# Reading a Binder Interface on an ASCH Domain-Containing Protein

The surface this binder covers is a patchwork: an exposed loop with aromatic side chains, a strand edge offering backbone hydrogen bonds, a small nonpolar patch, and acidic side chains scattered around them. It belongs to an ASCH domain-containing protein from Lactobacillales. The binder is an 86-residue helical miniprotein.

Target sequence: MEENLQLFWHQFKVARPEYKSVTVGSAWSFGDSKEMADQLAKLVLSGEKTATASAKVEYEVNNEPLPEVEANRVDIVLDGSNQPVAIIRNTHVYLIPFNEVTASHAYKEGEGDKSLDYWRKEHREFWMRSFKEQAIFGVDIDTMDVVCEEFEVLWAK

Starting design: RRAGPREAQLEALARGFLELYFAAPESERERVVQAFVAVLERRFGLDAEAIAAEIYDIELDDSEANDEQLRELLRRLERHLERARQ

The predicted pose of the binder on its target:
Amino acid sequence: MEENLQLFWHQFKVARPEYKSVTVGSAWSFGDSKEMADQLAKLVLSGEKTATASAKVEYEVNNEPLPEVEANRVDIVLDGSNQPVAIIRNTHVYLIPFNEVTASHAYKEGEGDKSLDYWRKEHREFWMRSFKEQAIFGVDIDTMDVVCEEFEVLWAK
Amino acid sequence: RRAGPREAQLEALARGFLELYFAAPESERERVVQAFVAVLERRFGLDAEAIAAEIYDIELDDSEANDEQLRELLRRLERHLERARQ
């Protein structure tokens, strides 16, 4: 992926020279299928999706650091074909139990009818599936910590 | 639903697969392999039959170091992921 990522990064730096000193953190995609990655990336590009969520336990099991707010560090959103589509920067990151996630956060995730009920149903099903596939057992989804990230789009081609 | 980088996703899935495979009775291991390759096909578009053949060729063995078997599995999966892009 290095060449298409490098071209996209160069295009960003040319288009937005005020960000010359920012560094790339990581390039990643949404969901657990090509279709979902494409659909959620489109919501980011349309401005309907300005937040995302992940399970803290996955960072722990995989020995990975939690996402942070870092003014000079950005991420690249990938689509379902692993192609870069947007440069984003976190503006707020916080931990909250699943059963305490707010309607405001669900609305910012921009999925479905943007309701909290939709968010809870879809994310419970998503994590039940994902944890089974990763052999993560013994987690009560309703009380686990969710990593909520709010972000802004700095650039999209 | 942040999924993370593809390589990190693949490693997490492969670790989970090895855990499930070795926890399963021998009579159930074929089903564990088939479930895993179906996930890889859904997430990455990989050829499930070809990946199953790679797994059987490794001849996974519970008495050997899991880290070495994971690295070999990932090496083969990464090769298929690269070929699927071309």

The binder's first five residues form a loop that lies along the target's W28 to G31 and the strand residues T52 and A53. Binder R1 sits over target M36, H123 and F126, with E111 and E122 close enough for salt bridges. Binder R2 lies against W28 and pairs with E149. Helix 1 runs past N82 and S29 towards E133 and A135, while R42 and R43 on helix 2 face D32 and E133.

Everything here, structures and outcomes alike, was computed by modelling the complex and judging its interface; nothing was measured. Each variant is compared with the working design, the best one found up to that point.

## R to P at position 6, V to A at position 39

This variant changed the first residue of helix 1, R6, to proline, and V39 on helix 2 to alanine. It scored above the starting design and became the working design. R6 had hydrogen-bonded to target N82 and lain against it. P6 gave up that bond but rested on both L78 and N82. A39 kept V39's contact with E133. A compact, nonpolar proline probably suits L78 better than a charged arginine does, though the two changes were not separated.

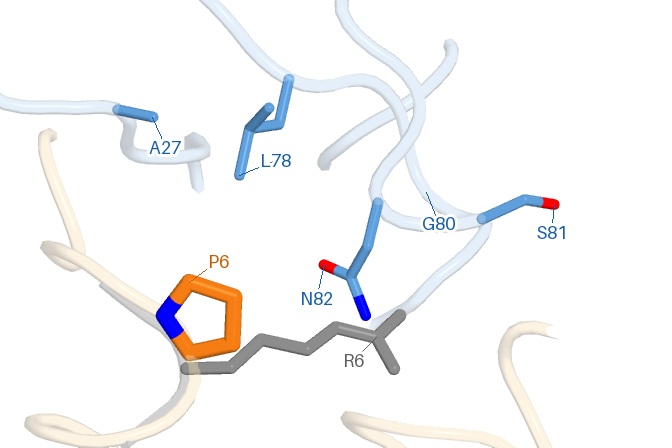
Close-up of R to P at position 6, with the old side chain in gray, the new one in orange and target residues including L78 and N82 in blue. Only one of the repeated predictions is pictured each time, with dashes for its possible hydrogen bonds; the description keeps to bonds found in a majority of the models.

## R to N at position 1, Q to N at position 9, F to M at position 44

Here the loop's R1 and helix 1's Q9 both became asparagine, and F44 on helix 2 became methionine. The variant scored far below the working design, which stayed as it was. N1 kept its backbone bonds to G31 and T52 and gained others to A53 and H123, but it lost the salt bridges with E111 and E122 and the contact with M36. N9 lost Q9's hydrogen bond to S29, and M44 lost F44's slight contact with K34 and N82. Nearby, R2, A3 and G4 also lost contacts. Asparagine is short and uncharged, so it probably serves neither the glutamates nor the nonpolar patch well.

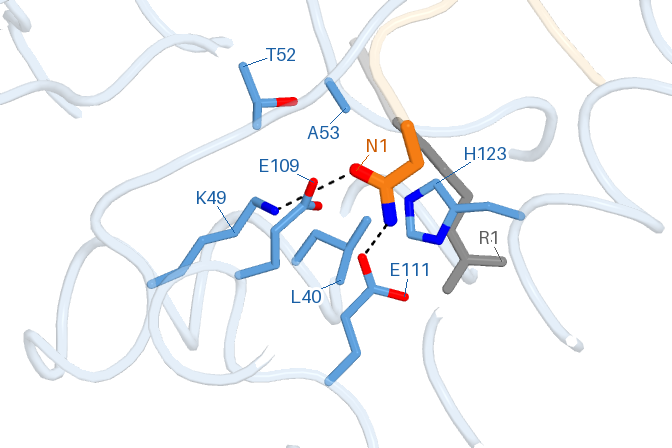
Close-up of R to N at position 1, with target residues including L40, T52, A53, E111 and H123.

## R to T at position 42, R to K at position 43

Two neighbouring arginines on helix 2 changed together, R42 to threonine and R43 to lysine. The result was far below the working design, which was kept. R42 had formed salt bridges with D32 and E133 and a side-chain hydrogen bond to the backbone of D32. T42 kept only its contact with S33 and its backbone bond with K34. K43 still lay against D32 but no longer paired with E133. Threonine carries no charge, which likely left the acidic pair poorly answered; how much K43 added to the drop is unknown.

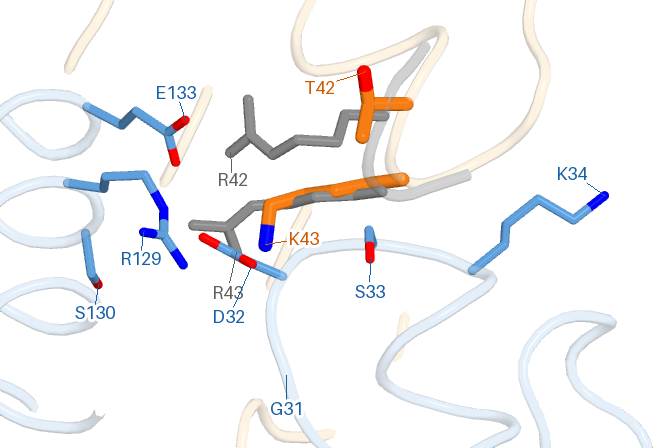
Close-up of R to T at position 42 and R to K at position 43, with target residues including D32, S33, K34 and E133.

## A to T at position 12, F to N at position 17, R to Y at position 85

Two changes fell on helix 1, A12 to threonine and F17 to asparagine, and one on helix 4, R85 to tyrosine. The variant scored far below the working design, so nothing was carried forward. Yet T12 gained a hydrogen bond to N62, and N17 gained one to the backbone of E133. Y85 stayed against N82 but lost R85's salt bridge with E2. In the binder's loop, A3 lost F30, G4 lost its backbone bond with S29, and P5 lost W28. The new polar contacts evidently did not make up for the losses, but the contacts do not show which change caused them.

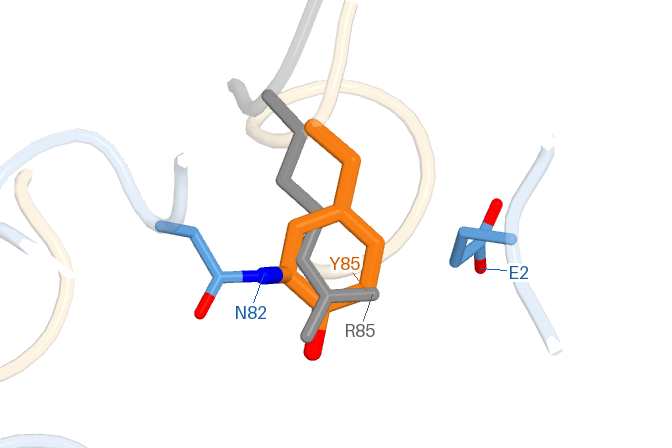
Close-up of R to Y at position 85, with target residues E2 and N82.

## R to H at position 1, Q to T at position 9

Position 1 changed again, this time to histidine, along with Q9 to threonine. This variant also scored far below the working design, which remained in place. The model did not settle on a trustworthy placement for the binder, so there are no new contacts to interpret. What was at stake is clearer: R1's salt bridges with E111 and E122, and Q9's hydrogen bond to S29. Histidine is shorter than arginine and mostly uncharged at neutral pH, so it may be a weaker partner for those glutamates.

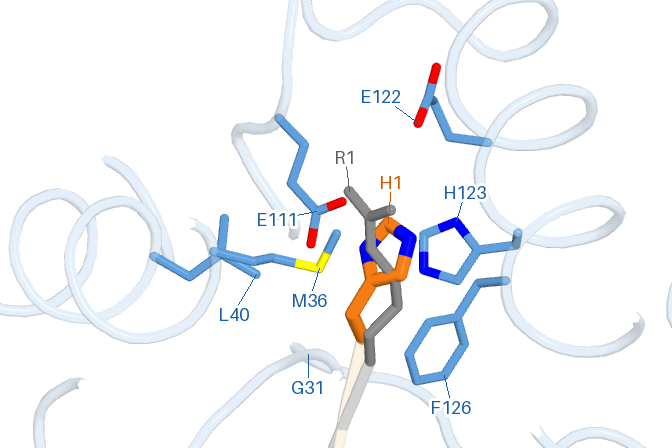
Close-up of R to H at position 1, with target residues including M36, E111, E122, H123 and F126.

## R to M at position 2, L to M at position 81

The second loop residue, R2, became methionine, as did L81 on helix 4. The variant scored below the working design, which did not change. R2 had lain against W28 and E149, paired with E149, and made backbone bonds to T52 and A53. M2 lost all of these and touched only G31, while A3 lost its contact with F30. M81 kept the same slight contact with N82 as L81. Methionine has no charge to offer E149, which probably accounts for part of the decline.

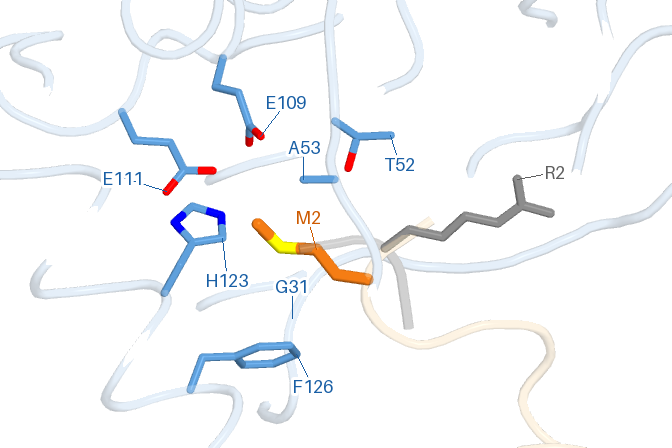
Close-up of R to M at position 2, with target residues including G31, T52, A53 and E111.

## R to H at position 15, F to L at position 44, E to D at position 82

This variant combined R15 to histidine on helix 1, F44 to leucine on helix 2 and E82 to aspartate on helix 4. It scored below the working design, which was retained. Position 15 made no steady contact before or after. L44 lost F44's slight touch on K34 and N82, and D82 no longer sat near the like-charged E2. The larger differences lay in the unchanged loop: R2 gained a salt bridge with D75 but lost its backbone bond to T52, A3 lost F30, and G4 lost S29. The contacts do not explain how the three changes led to this.

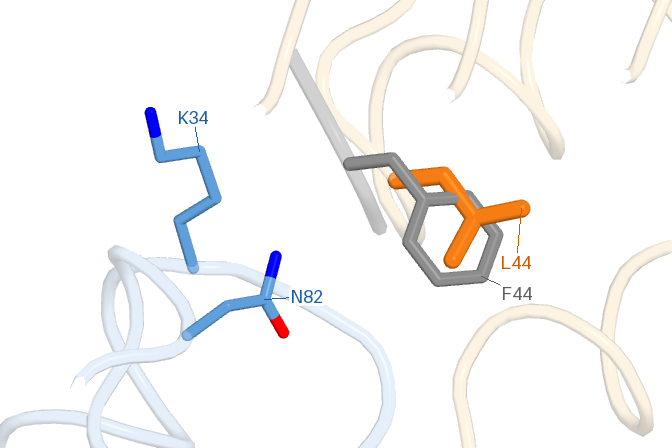
Close-up of F to L at position 44, with target residues K34 and N82.

## A to T at position 8, A to G at position 12, E to D at position 19

Three helix 1 residues changed: A8 to threonine, A12 to glycine and E19 to aspartate. The variant scored level with the working design and did not replace it. T8 settled against N62 and E64 and hydrogen-bonded to E64, where A8 had made only slight contact. G12 had little hold on Q134, D19 touched A135 more lightly than E19 had, and P6 lost N82. The gain from a small polar side chain at position 8 was probably offset by the thinner contacts elsewhere.

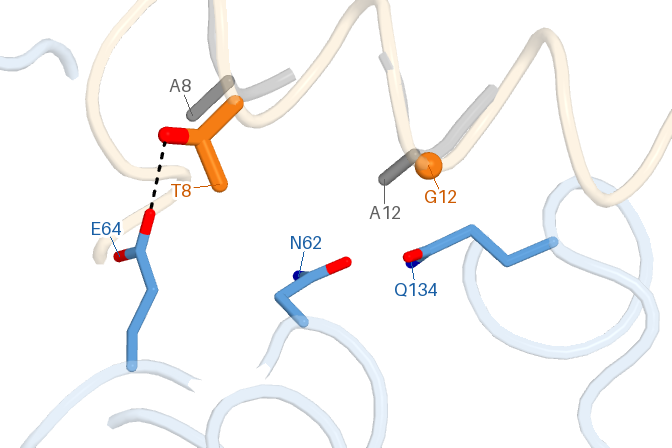
Close-up of A to T at position 8 and A to G at position 12, with target residues N62, E64 and Q134.

## A to K at position 39, R to E at position 43, E to D at position 82

On helix 2, A39 became lysine and R43 became glutamate; on helix 4, E82 became aspartate. The variant scored far below the working design, which stood. No reliable placement emerged, so the new contacts cannot be read. R43 had rested on D32 and paired with E133. Glutamate reverses that charge, and repulsion from the two acidic residues is a likely contributor, although the other changes cannot be ruled out.

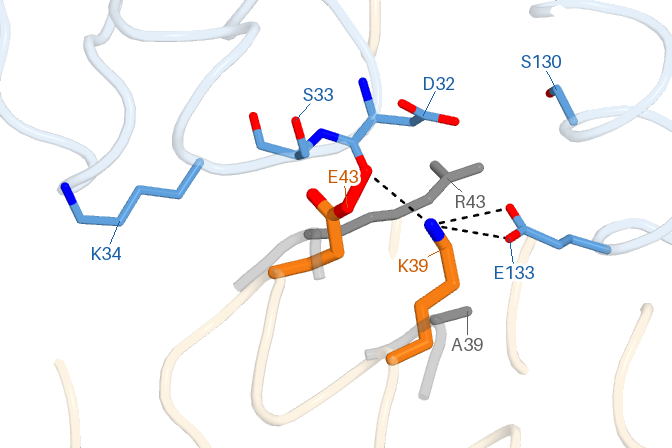
Close-up of R to E at position 43 and A to K at position 39, with target residues including D32, S33, K34 and E133.

## R to K at position 1, L to M at position 13

Lysine replaced R1 in the loop, and methionine replaced L13 on helix 1. The variant scored below the working design, which was kept. K1 held many of R1's contacts, including those with M36, H123 and F126, the salt bridge with E111 and the backbone bonds to G31 and T52. It lost the salt bridge with E122. M13 had only a light touch on E133, and three contacts vanished elsewhere: G4 with S29, Q9 with S29, and P6 with N82. Since K1 kept its positive charge, charge alone does not explain the decline, and the contacts leave its cause open.

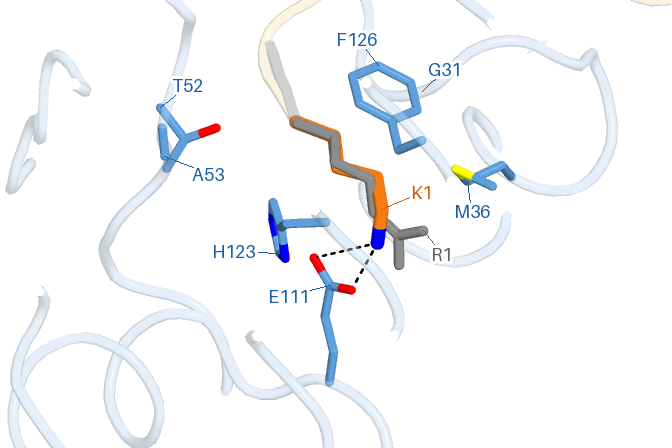
Close-up of R to K at position 1, with target residues including M36, T52, E111, H123 and F126.

## R to M at position 1, E to I at position 19, R to M at position 85

Methionine replaced both R1 in the loop and R85 on helix 4, while isoleucine replaced E19 on helix 1. This variant scored above the working design and took its place. The binder's new M1 gave up the salt bridges with E111 and E122 but kept its backbone bonds to G31 and T52 and lay against M36, E122, H123 and F126. I19 still rested on A135. M85 lost the salt bridge with E2, stayed on N82, and gained contact with the target's own M1 and a backbone bond to Q83. Long, nonpolar methionine probably suits M36 and F126, but the gain belongs to the three changes together.

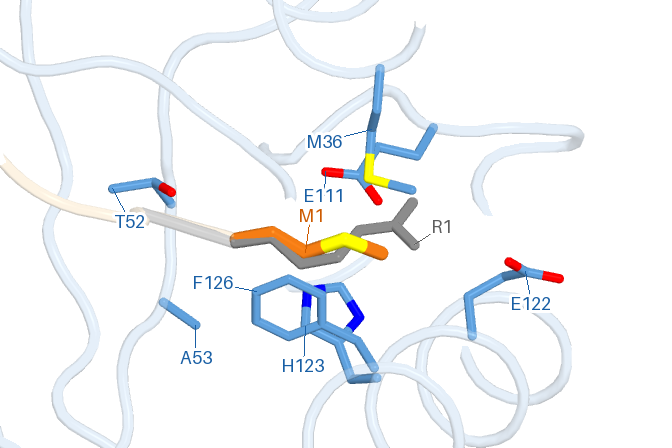
Close-up of R to M at position 1, with target residues including M36, T52, E122, H123 and F126.

## L to R at position 20, I to V at position 51, A to P at position 65

From this new working design, L20 on helix 1 became arginine, I51 on helix 3 became valine and A65 in a loop became proline. The variant scored level with the working design, which stayed. R20 kept L20's contact with A135 and reached K132. Positions 51 and 65 had no steady target contact before or after. The extra reach of arginine was perhaps cancelled by its like charge beside K132.

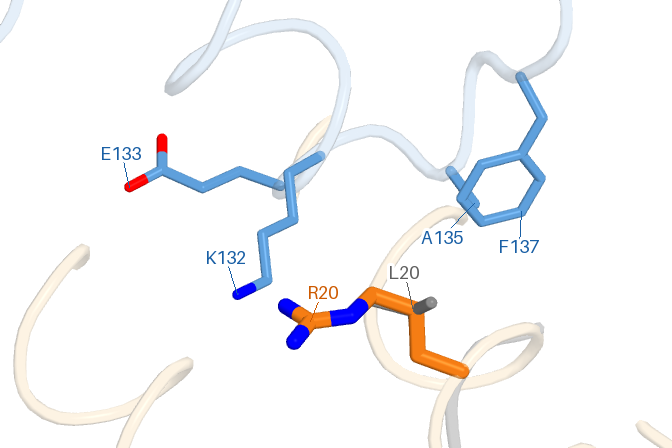
Close-up of L to R at position 20, with target residues K132, E133, A135 and F137.

## P to S at position 5, L to R at position 20, I to V at position 55

This variant paired the same arginine at position 20 with P5 to serine in the loop and I55 to valine on helix 3. It too scored level with the working design, and was not carried forward. S5 only grazed A27 and W28, where P5 had sat firmly on W28, and A3 lost F30. R2, however, gained a hydrogen bond to S26 and a salt bridge with D75. R20 again lay on A135 and beside K132, and position 55 made no steady contact. The new polar contacts of R2 may have balanced the loss of nonpolar contact.

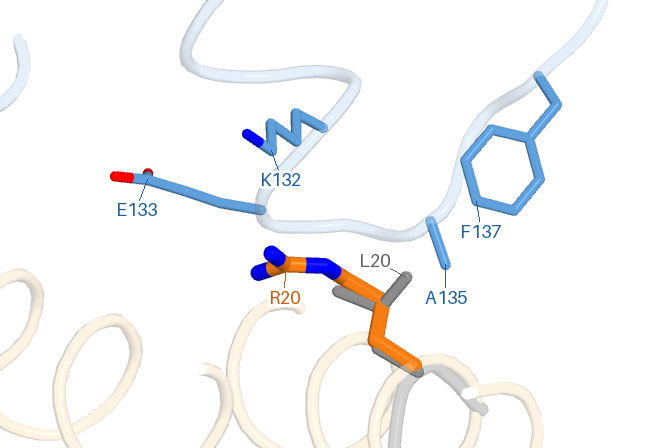
Close-up of L to R at position 20, here combined with other changes, with target residues K132, E133, A135 and F137.

## A to E at position 3, A to E at position 8, L to F at position 20

Glutamate replaced A3 in the loop and A8 on helix 1, and phenylalanine replaced L20. The variant scored far below the working design, which was unchanged. E3 lost A3's backbone bond with S29 and its contact with F30. It touched F126 and hydrogen-bonded to S130 and Q134, but came close to E58, as E8 did to E64. F20 broadened its contact to K132, A135 and F137. Around them, R2 lost its backbone bond to T52, G4 lost S29 and P5 lost W28, though R2 gained a salt bridge with D75. Adding negative charge beside target glutamates probably hurt.

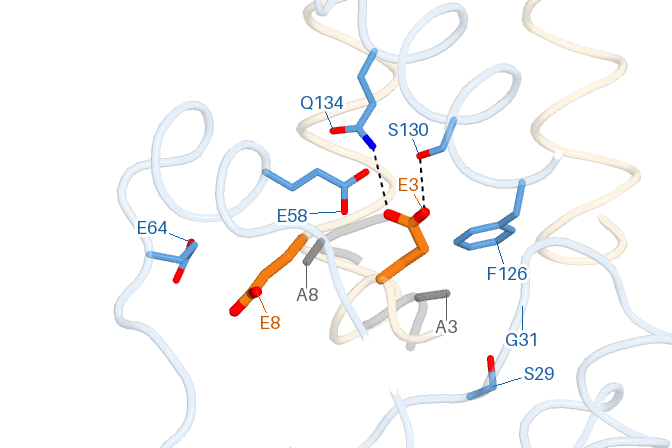
Close-up of A to E at positions 3 and 8, with target residues including S29, E58, E64, F126 and S130.

## A to Y at position 12, R to Y at position 43

Tyrosine took the place of A12 on helix 1 and R43 on helix 2. The variant scored far below the working design, which held. Again the model gave no dependable placement. A12 had rested on Q134, and R43 had touched D32 and paired with E133. Tyrosine is much bulkier than alanine and lacks arginine's charge, so either change could plausibly have contributed.

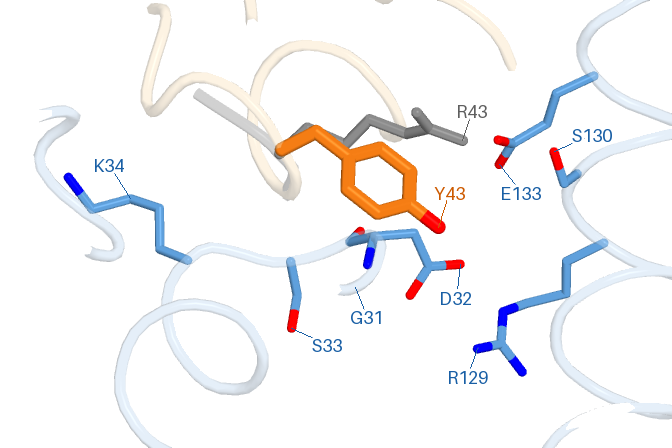
Close-up of R to Y at position 43, with the variant laid onto the earlier design's pose and target residues including D32, S33, K34 and E133.

## A to G at position 3, E to V at position 11, L to R at position 20

Glycine replaced A3 in the loop, and valine and arginine replaced E11 and L20 on helix 1. The variant scored level with the working design and did not displace it. G3 kept the backbone bond with S29 but lost F30, as expected of a residue with no side chain to offer. Position 11 made no steady contact, and R20 took up its place by K132 and A135. The binder's M1 gained backbone bonds to E109 and E111, and R2 gained contact with T52, while P6 lost N82 and Q9 lost S29. These gains and losses may roughly cancel.

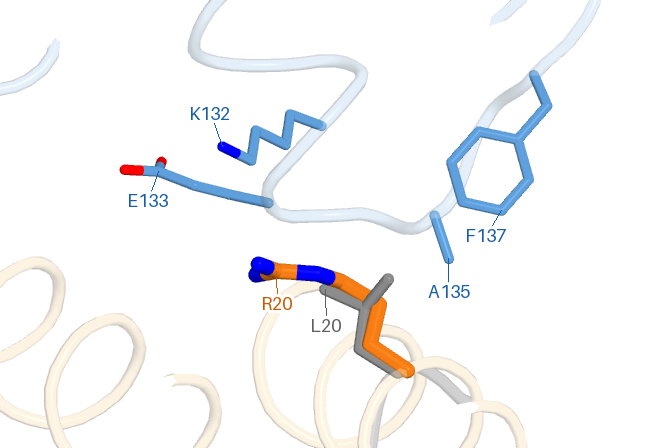
Close-up of L to R at position 20, in the variant with G3 and V11, with target residues K132, E133, A135 and F137.

## The Best Design

The best design overall is the one that brought in M1, I19 and M85 on top of P6 and A39. It scored above the starting design, and its modelled interface is a confident one.

Final design: MRAGPPEAQLEALARGFLILYFAAPESERERVVQAFVAALERRFGLDAEAIAAEIYDIELDDSEANDEQLRELLRRLERHLERAMQ

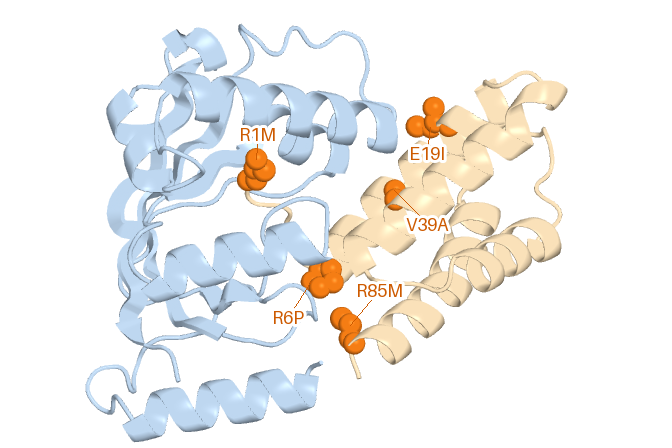
The whole final complex, with the target in pale blue, the binder in pale orange and the side chains that differ from the start shown as orange spheres.

## What This Target Wants from a Binder

The predictions favor a binder whose opening loop stays close to the target. Position 1 sits over M36, H123 and F126, and a long, nonpolar methionine was part of the best design; asparagine, histidine and lysine all came in variants that fell. Position 2 seems to want arginine, which can lie against W28 and pair with E149. Position 3 tolerated glycine but fared badly in the variant with glutamate. Whenever G4 lost its backbone bond with S29, the variant scored lower, so that bond is worth guarding, even if its loss may be a symptom rather than a cause.

On helix 2, arginines at positions 42 and 43 answer D32 and E133. Lysine, glutamate and tyrosine at position 43 all came in variants that fell far, though always alongside other changes.

Along helix 1, proline at position 6 suits the spot beside L78 and N82. Position 12 favors something small: glycine held level, while variants with threonine or tyrosine fell. Isoleucine at position 19 and methionine at position 85 on helix 4 both belong to the best design, though neither was tested alone. Position 20 accepted arginine without gain or loss each time.

Above all, avoid placing negative charge near E58, E64, D32 or E133, and do not expect a few new hydrogen bonds to repay a loosened loop.